# Shaping a nanobody against the RsmG methyltransferase

A phenylalanine at the end of a short helix is the landmark of this site, with an acidic loop and a β-strand following it. The target is 16S rRNA (guanine(527)-N(7))-methyltransferase RsmG from Geitlerinema sp. P-1104, possibly a single domain of it, and the binder is a 124-residue nanobody. All structures and outcomes here are computed, and only experiments could confirm them.

Target sequence: MLEFDFIEETTIPSLPSGMWEGNLPWPVTPRMEAEFQRFYDCVVQGNRRANLTRILEPMDFWEKHLWDSLRGVMPFLCDEMPLSAKPRVVDIGTGGGFPGIPLAIARPDWSLTLLDSTQKKVRFLQAAITRLQLSQVGAIAGRAETLGG

Starting nanobody: QVQLQESGGGLVQAGGSLRLSCAASGRTFSNSAMGWFRQAPGKEREFVAAISAGPIMIYDADSVKGRFAISRDNAKNTVYLQMNSLKPEDTAVYYCAASPGPRLRLKPEYYDYWGQGTQVTVSS

Predicted complex (target, then binder):
């Protein structure tokens, strides 16, 4: 039996839709909204075992974990970069996958590494990555020193 | 006095590896984006790789993508460039640079501190 075995669960609320403001560097598509919902479903179920976040109300999750995640990387993006640019991102102390998994959903062409020192959280992330079919994302247990040397 | 000092260059056979280091002194660069540039004889200085400060974002030039990896260790105030699968075309003087801000920068004019450079020579 898997520690994190995500199921279709009809009692999980729907996230808000159509509430994205136009200040993101890319459009939010129906595919992305569906994937954000699946991620939210993983977090709700995983949080029962792993204590990933205290923020589970749909509106609060949307604002604090999805919208803020996408906005939070904008100051670090290079306006000199070609539109085809594919940076690599390391999300240190990702916890339940924030901002890393929202970014991976928004930019499936980017490579992401999720880093957390808590082994149970890393096992959640690995299961979530598999459920969401995010082949460009990896999750590892460790500290920032493990990646930089 | 602020200094960036590269090390780890040298002569290597094609297909080989080198790891360049860039030690900073005189100030901490943990809030600065860092970059590696290179200059071959008779050519202009070209971008190799950059790393942001903050959420770690990395961008590599197409010519080195998949072969080179920039990284940083803020506790040691040091930036690295791991260079694998080296080609004769990678022969150049490699320069470490620091930007005044955390944003990734691809052009040399956005970097205000520069190292002296370290020679990398890849023989065929």
């Amino acid at each position: 039996m898997l520690e994190f075995d995500f199921i279709e669960e009809t009692t999980i609320p729907s996230l808000p839709s159509g509430m994205w403001e136009g200040n993101l560097p890319w459009p939010v598509t129906p595919r992305m909204e569906a994937e954000f919902q699946r991620f939210y479903d993983c977090v709700v179920q995983g949080n029962r075992r792993a204590n990933l976040t205290r923020i589970l109300e749909p509106m609060d999750f949307w604002e604090k974990h999805l919208w803020d995640s996408l906005r939070g990387v904008m100051p670090f993006l290079c306006d000199e970069m070609p539109l085809s640019a594919k940076p690599r991102v390391v999300d240190i102390g990702t916890g339940g996958g924030f901002p890393g998994i929202p970014l991976a959903i928004a930019r499936p062409d980017w490579s992401l590494t999720l880093l957390d020192s808590t082994q149970k959280k890393v096992r959640f992330l690995q299961a979530a990555i598999t459920r969401l079919q995010l082949s460009q994302v990896g999750a590892i247990a460790g500290r920032a020193e493990t990646l930089g040397g | 006095q602020v200094q960036l000092q590269e090390s780890g260059g040298g002569l290597v056979q094609a297909g080989g590896s080198l790891r360049l280091s860039c030690a900073a002194s005189g100030r901490t660069f943990s809030n600065s984006a860092m970059g590696w540039f290179r200059q071959a004889p008779g050519k202009e200085r070209e971008f190799v790789a950059a790393i942001s400060a903050g959420p770690i974002m990395i961008y590599d030039a197409d010519s080195v993508k998949g072969r080179f990896a920039i990284s940083r260790d803020n506790a040691k105030n040091t930036v690295y460039l791991q260079m694998n699968s080296l080609k004769p075309e990678d022969t150049a003087v490699y320069y470490c640079a620091a930007s005044p801000g955390p944003r990734l920068r691809l052009k040399p004019e956005y970097y205000d501190y520069w190292g002296q450079g370290t020679q990398v020579t890849v023989s065929s």

Numbering runs sequentially along each chain, without an antibody scheme. Each step edits the incumbent, meaning the best design so far.

## Step 1: Pro102Ala

Pro102 in CDR3 has no assignable contacts, because the starting design lacks a reliable docking position. With alanine, the design ranks about the same, and the edit is dropped. Ala102 rests against target Phe76, but that contact brings no evident advantage.

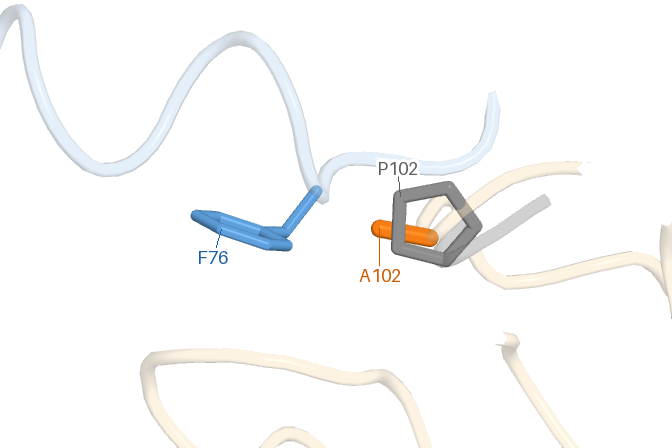
Pro102Ala beside target Phe76, with the old side chain gray, the new one orange and target residues blue. In every panel, a dashed line is a polar contact in that particular model; a bond that most other predictions lack is treated as absent in the text.

## Step 2: Ser52Thr

Ser52 in CDR2, likewise without assignable contacts, becomes threonine. This design ranks far higher and becomes the incumbent. Thr52 sits against target Phe76. Threonine keeps the hydroxyl and adds a methyl group, which may help cover the ring or steady the loop.

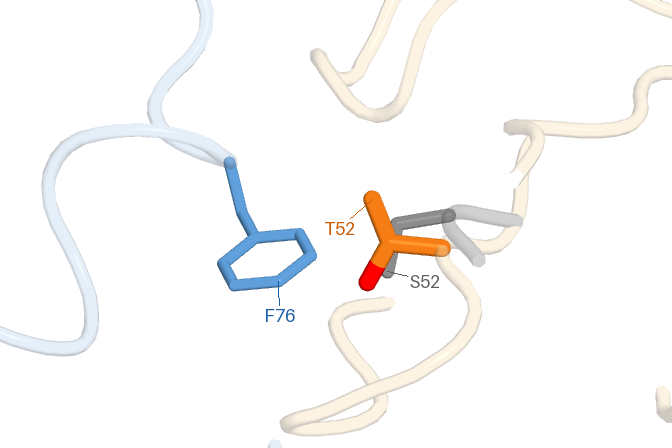
Ser52Thr with target Phe76.

## Step 3: Ile56Glu

Ile56 in CDR2 touches target Val90, and their backbones share a hydrogen bond. Glutamate leaves the ranking essentially unchanged, so isoleucine stays. Glu56 keeps both interactions and reaches target Ile92, while binder Pro55 and Pro102 pick up target Val89 and Pro75, respectively. The backbone pairing probably matters more than the side chain.

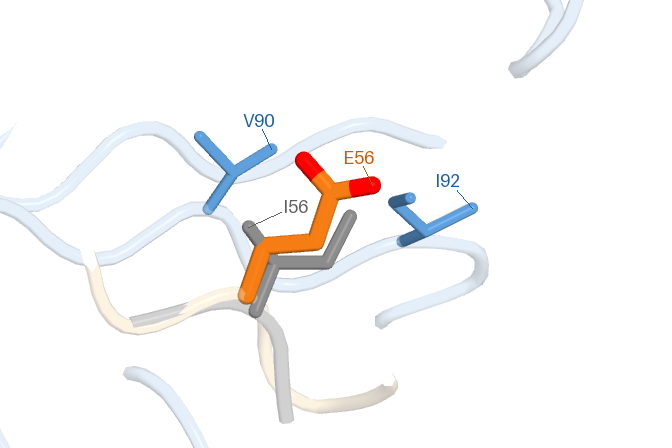
Ile56Glu with target Val90 and Ile92.

## Step 4: Arg105Asp

Arg105 in CDR3 forms salt bridges with target Asp79 and Glu80. The aspartate variant ranks lower and is discarded. Asp105 touches target Cys78 but puts a negative charge near Glu80, and binder residues 103, 104 and 106 lose contacts along that loop. Trading attraction for repulsion likely loosens this stretch.

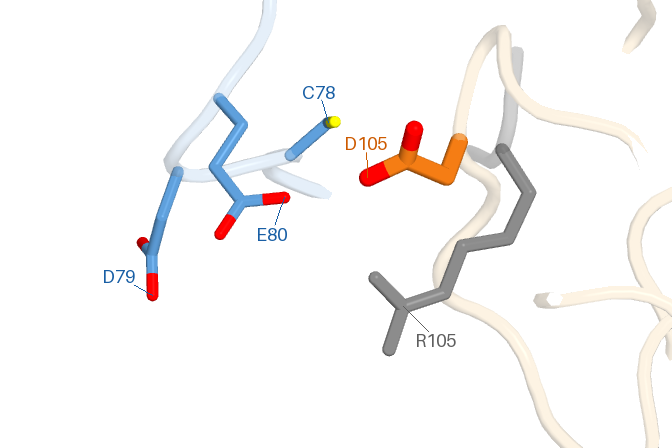
Arg105Asp with target Cys78, Asp79 and Glu80.

## Step 5: Pro55His

Histidine replaces Pro55, a CDR2 residue lying against target Phe76. The result ranks far lower and is set aside. No dependable binding arrangement emerges, so there are no new contacts to interpret. A bulky, polar ring may fit this largely hydrophobic spot poorly.

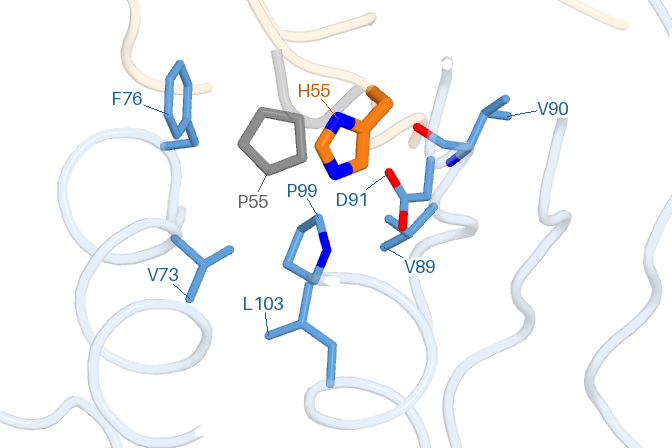
Pro55His laid onto the earlier design's pose, near target Val73, Phe76, Val89 and Pro99.

## Step 6: Lys107His

Lys107 in CDR3 touches target Glu80 and hydrogen-bonds to it through the binder's backbone. Histidine ranks level with the incumbent, which stands. Both interactions survive, suggesting that lysine's charge adds little.

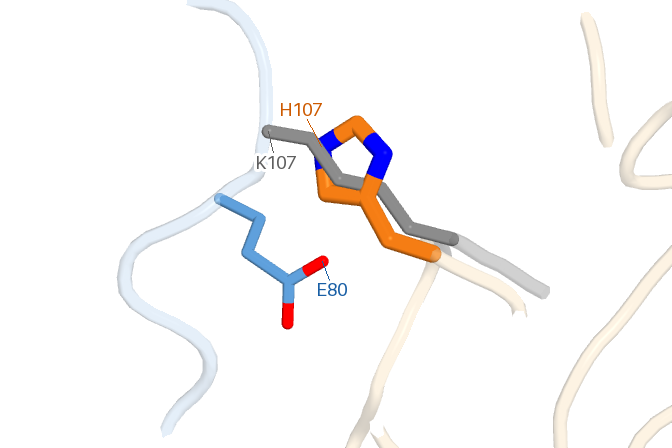
Lys107His with target Glu80.

## Step 7: Met57Ile

Met57 in CDR2 contacts target Phe76, Leu77, Pro87, Val89 and Trp110. Isoleucine ranks higher and is carried forward. It only grazes target Val73, Phe76, Leu77 and residues 87 to 89. Binder Tyr59 gains target Pro87, while binder Leu104 loses target Cys78 and Arg105 loses its bridge to target Asp79. These contacts don't explain the gain, though a β-branched residue might favor the extended backbone needed for strand pairing.

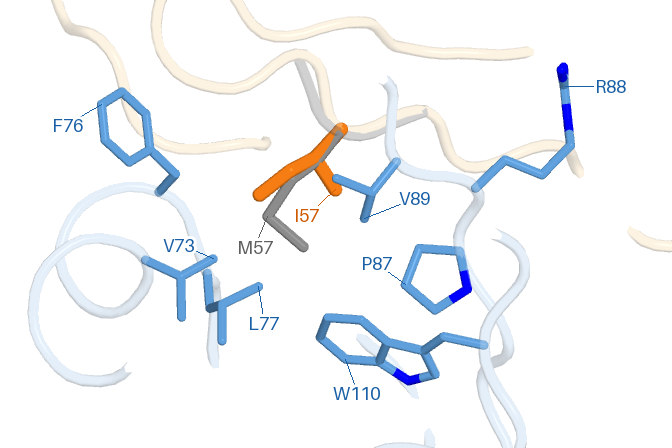
Met57Ile among target Val73, Phe76, Leu77, Pro87, Arg88, Val89 and Trp110.

## Step 8: Ile56Glu

With Ile57 next door, binder Ile56 touches target Val90 and Leu147 and pairs with the Val90 backbone. Swapping in glutamate produces a near tie, and the incumbent holds. Glu56 retains the Val90 interactions and trades Leu147 for target Ile92, while binder Leu104 regains target Cys78. Again, the backbone seems to do the work.

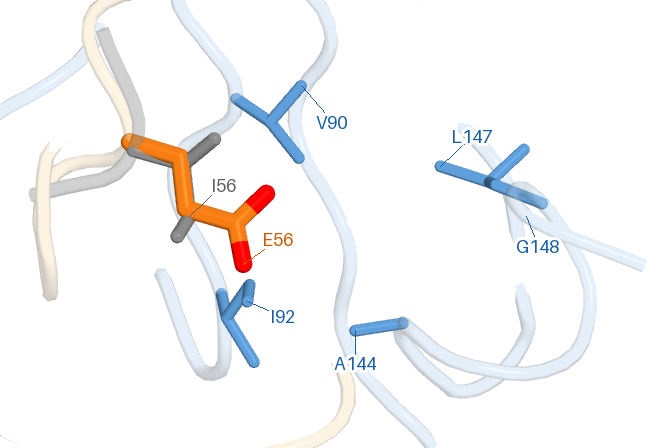
Ile56Glu with target Val90, Ile92 and Leu147.

## Step 9: Tyr59Glu

Tyr59 in CDR2 lies across target Met81, Ala85 and Pro87. With glutamate there, the design ranks far lower, so tyrosine remains. Glu59 merely brushes those residues and target Lys86. This nonpolar patch probably prefers a broad ring to a carboxylate, which is costly to remove from water.

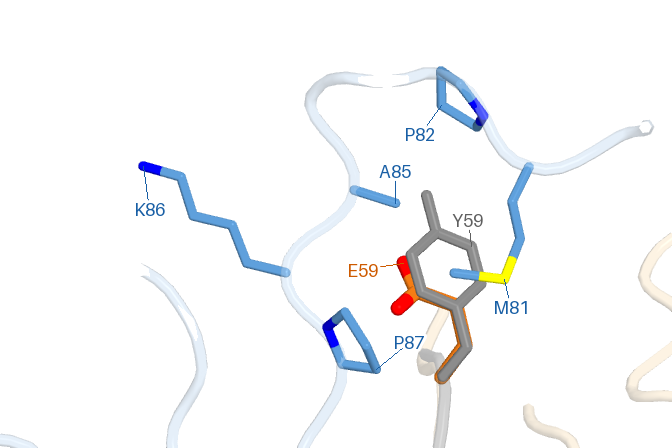
Tyr59Glu with target Met81, Ala85, Lys86 and Pro87.

## Step 10: Arg105Met

Binder Arg105, now bridging to target Glu80 alone, becomes methionine. The variant ranks lower and is not kept. Met105 only skims target Cys78. Binder Tyr59 and Leu106 both lose target Met81, and Tyr59 also loses Pro87. Since neutral and acidic replacements both fall short, arginine's positive charge likely contributes.

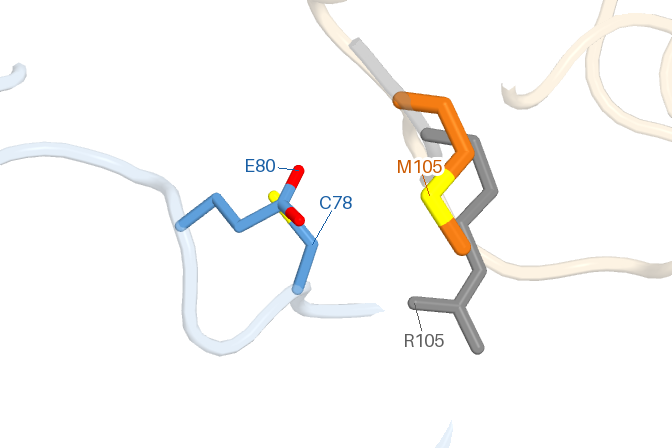
Arg105Met with target Cys78 and Glu80.

## Step 11: Leu106Lys

Leu106 in CDR3 contacts target Glu80 and Met81, and its backbone hydrogen-bonds to Glu80. Lysine ranks lower, leaving leucine in place. Lys106 keeps the Glu80 interactions but loses Met81. Binder Arg105 also loses its salt bridge, and Tyr59 slips off target Pro87. Even beside an acidic loop, this position appears to favor hydrophobic contact.

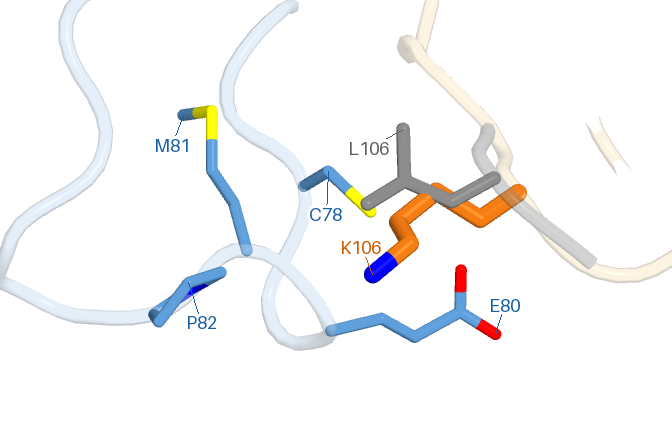
Leu106Lys with target Cys78, Glu80, Met81 and Pro82.

## Step 12: Pro55Ile

Binder Pro55, still against target Phe76, becomes isoleucine. The design ranks higher and takes over as incumbent. Ile55 keeps Phe76 and adds target Val73 and Pro99. Binder Arg103 gains a hydrogen bond to the target Met74 backbone and gives up target Cys78, which binder Leu104 picks up. An aliphatic side chain plausibly fills this hydrophobic spot better than compact proline or polar histidine.

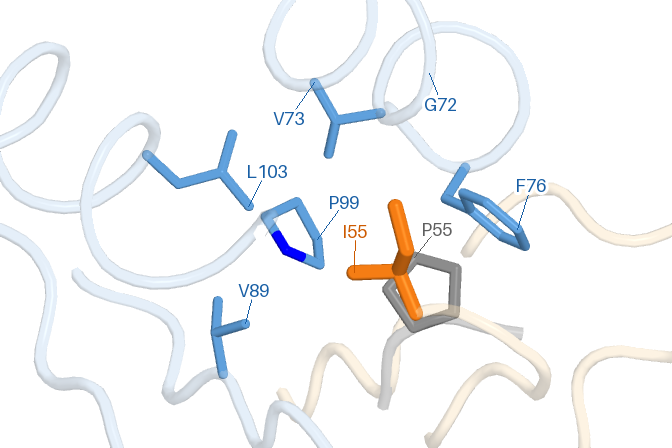
Pro55Ile with target Val73, Phe76 and Pro99.

## Step 13: Arg103Leu

Arg103 in CDR3 hydrogen-bonds to the target backbone at Met74 and Leu77 and leans on Leu77. Leucine ranks far lower, so arginine stays. The new side chain touches target Phe76, Leu77 and Cys78, but the hydrogen bonds vanish. Binder Tyr59 and Leu104 also lose target Met81 and Cys78, respectively. Arginine probably caps exposed carbonyls at the helix end, which leucine cannot do.

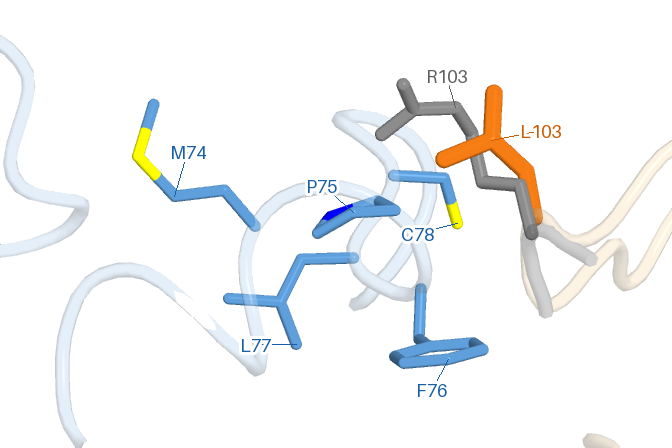
Arg103Leu with target residues Met74 through Cys78.

## Step 14: Lys107Ser

Binder Lys107, with its contact and backbone hydrogen bond to target Glu80, becomes serine. The ranking hardly moves, and lysine is retained. Ser107 keeps the backbone bond and adds a side-chain hydrogen bond to Glu80, while binder Arg105 loses its salt bridge. The gain and loss may offset each other.

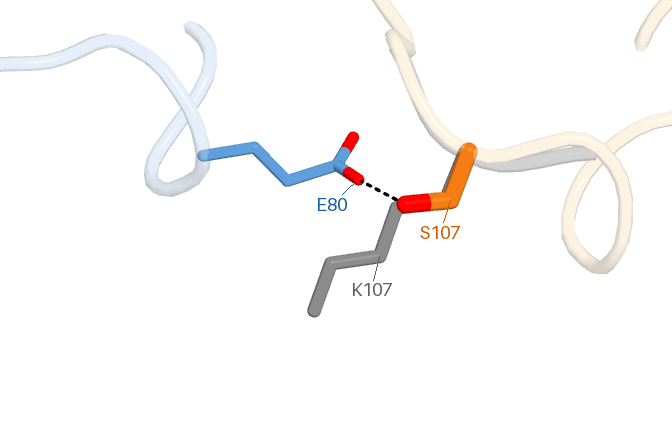
Lys107Ser with target Glu80.

## Step 15: Lys107Thr

Threonine replaces the same lysine, which touches target Glu80 and bonds to it through the backbone. This variant ranks alongside the incumbent and is not adopted. Thr107 hydrogen-bonds to Glu80 as serine does. Every residue tried here preserves the backbone bond, which likely explains the tolerance.

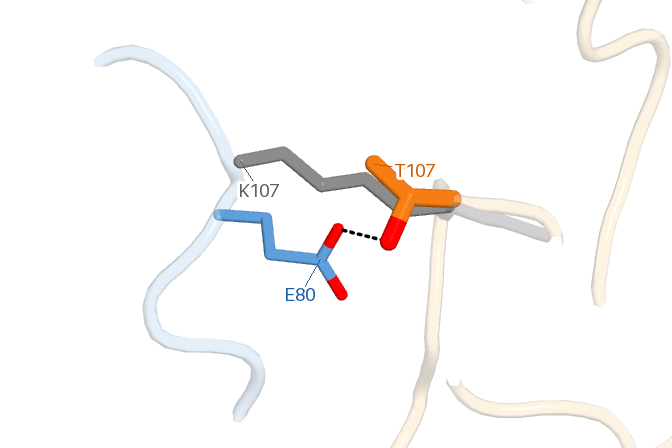
Lys107Thr with target Glu80.

## The final design: Ser52Thr, Pro55Ile and Met57Ile

The best design carries these three CDR2 edits and ranks far higher than the start, with moderate confidence in its predicted interface.

Final nanobody: QVQLQESGGGLVQAGGSLRLSCAASGRTFSNSAMGWFRQAPGKEREFVAAITAGIIIIYDADSVKGRFAISRDNAKNTVYLQMNSLKPEDTAVYYCAASPGPRLRLKPEYYDYWGQGTQVTVSS

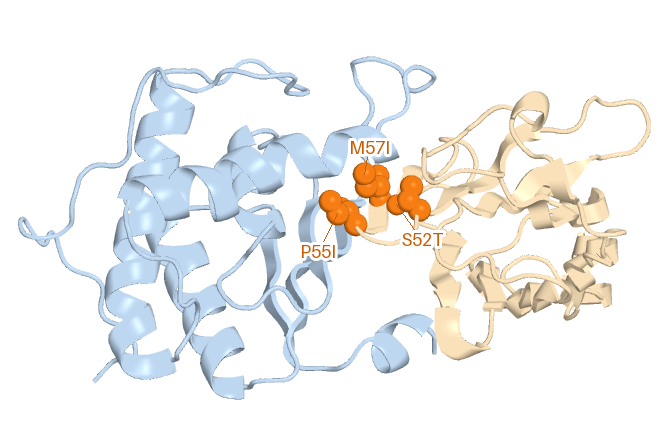
The final complex, with the target pale blue, the binder pale orange and the side chains changed from the start as orange spheres.

## What this target wants from a binder

Around target Phe76, the predictions favor β-branched CDR2 residues: threonine at 52 and isoleucine at 55 and 57. Binder residues 56 and 58 pair backbone to backbone with target Val90 and Arg88, and framework Asp60, untested here, forms a salt bridge with that arginine.

Near target Met81, they favor an aromatic ring at binder position 59 and a hydrophobic side chain at 106. Arginine suits binder position 103, for the helix-end backbone, and 105, for target Glu80. Binder positions 56 and 107 tolerate the replacements tried.

The choices predicted to weaken the design are histidine at 55, glutamate at 59, lysine at 106, and replacements that remove the hydrogen-bond donors at 103 or the positive charge at 105.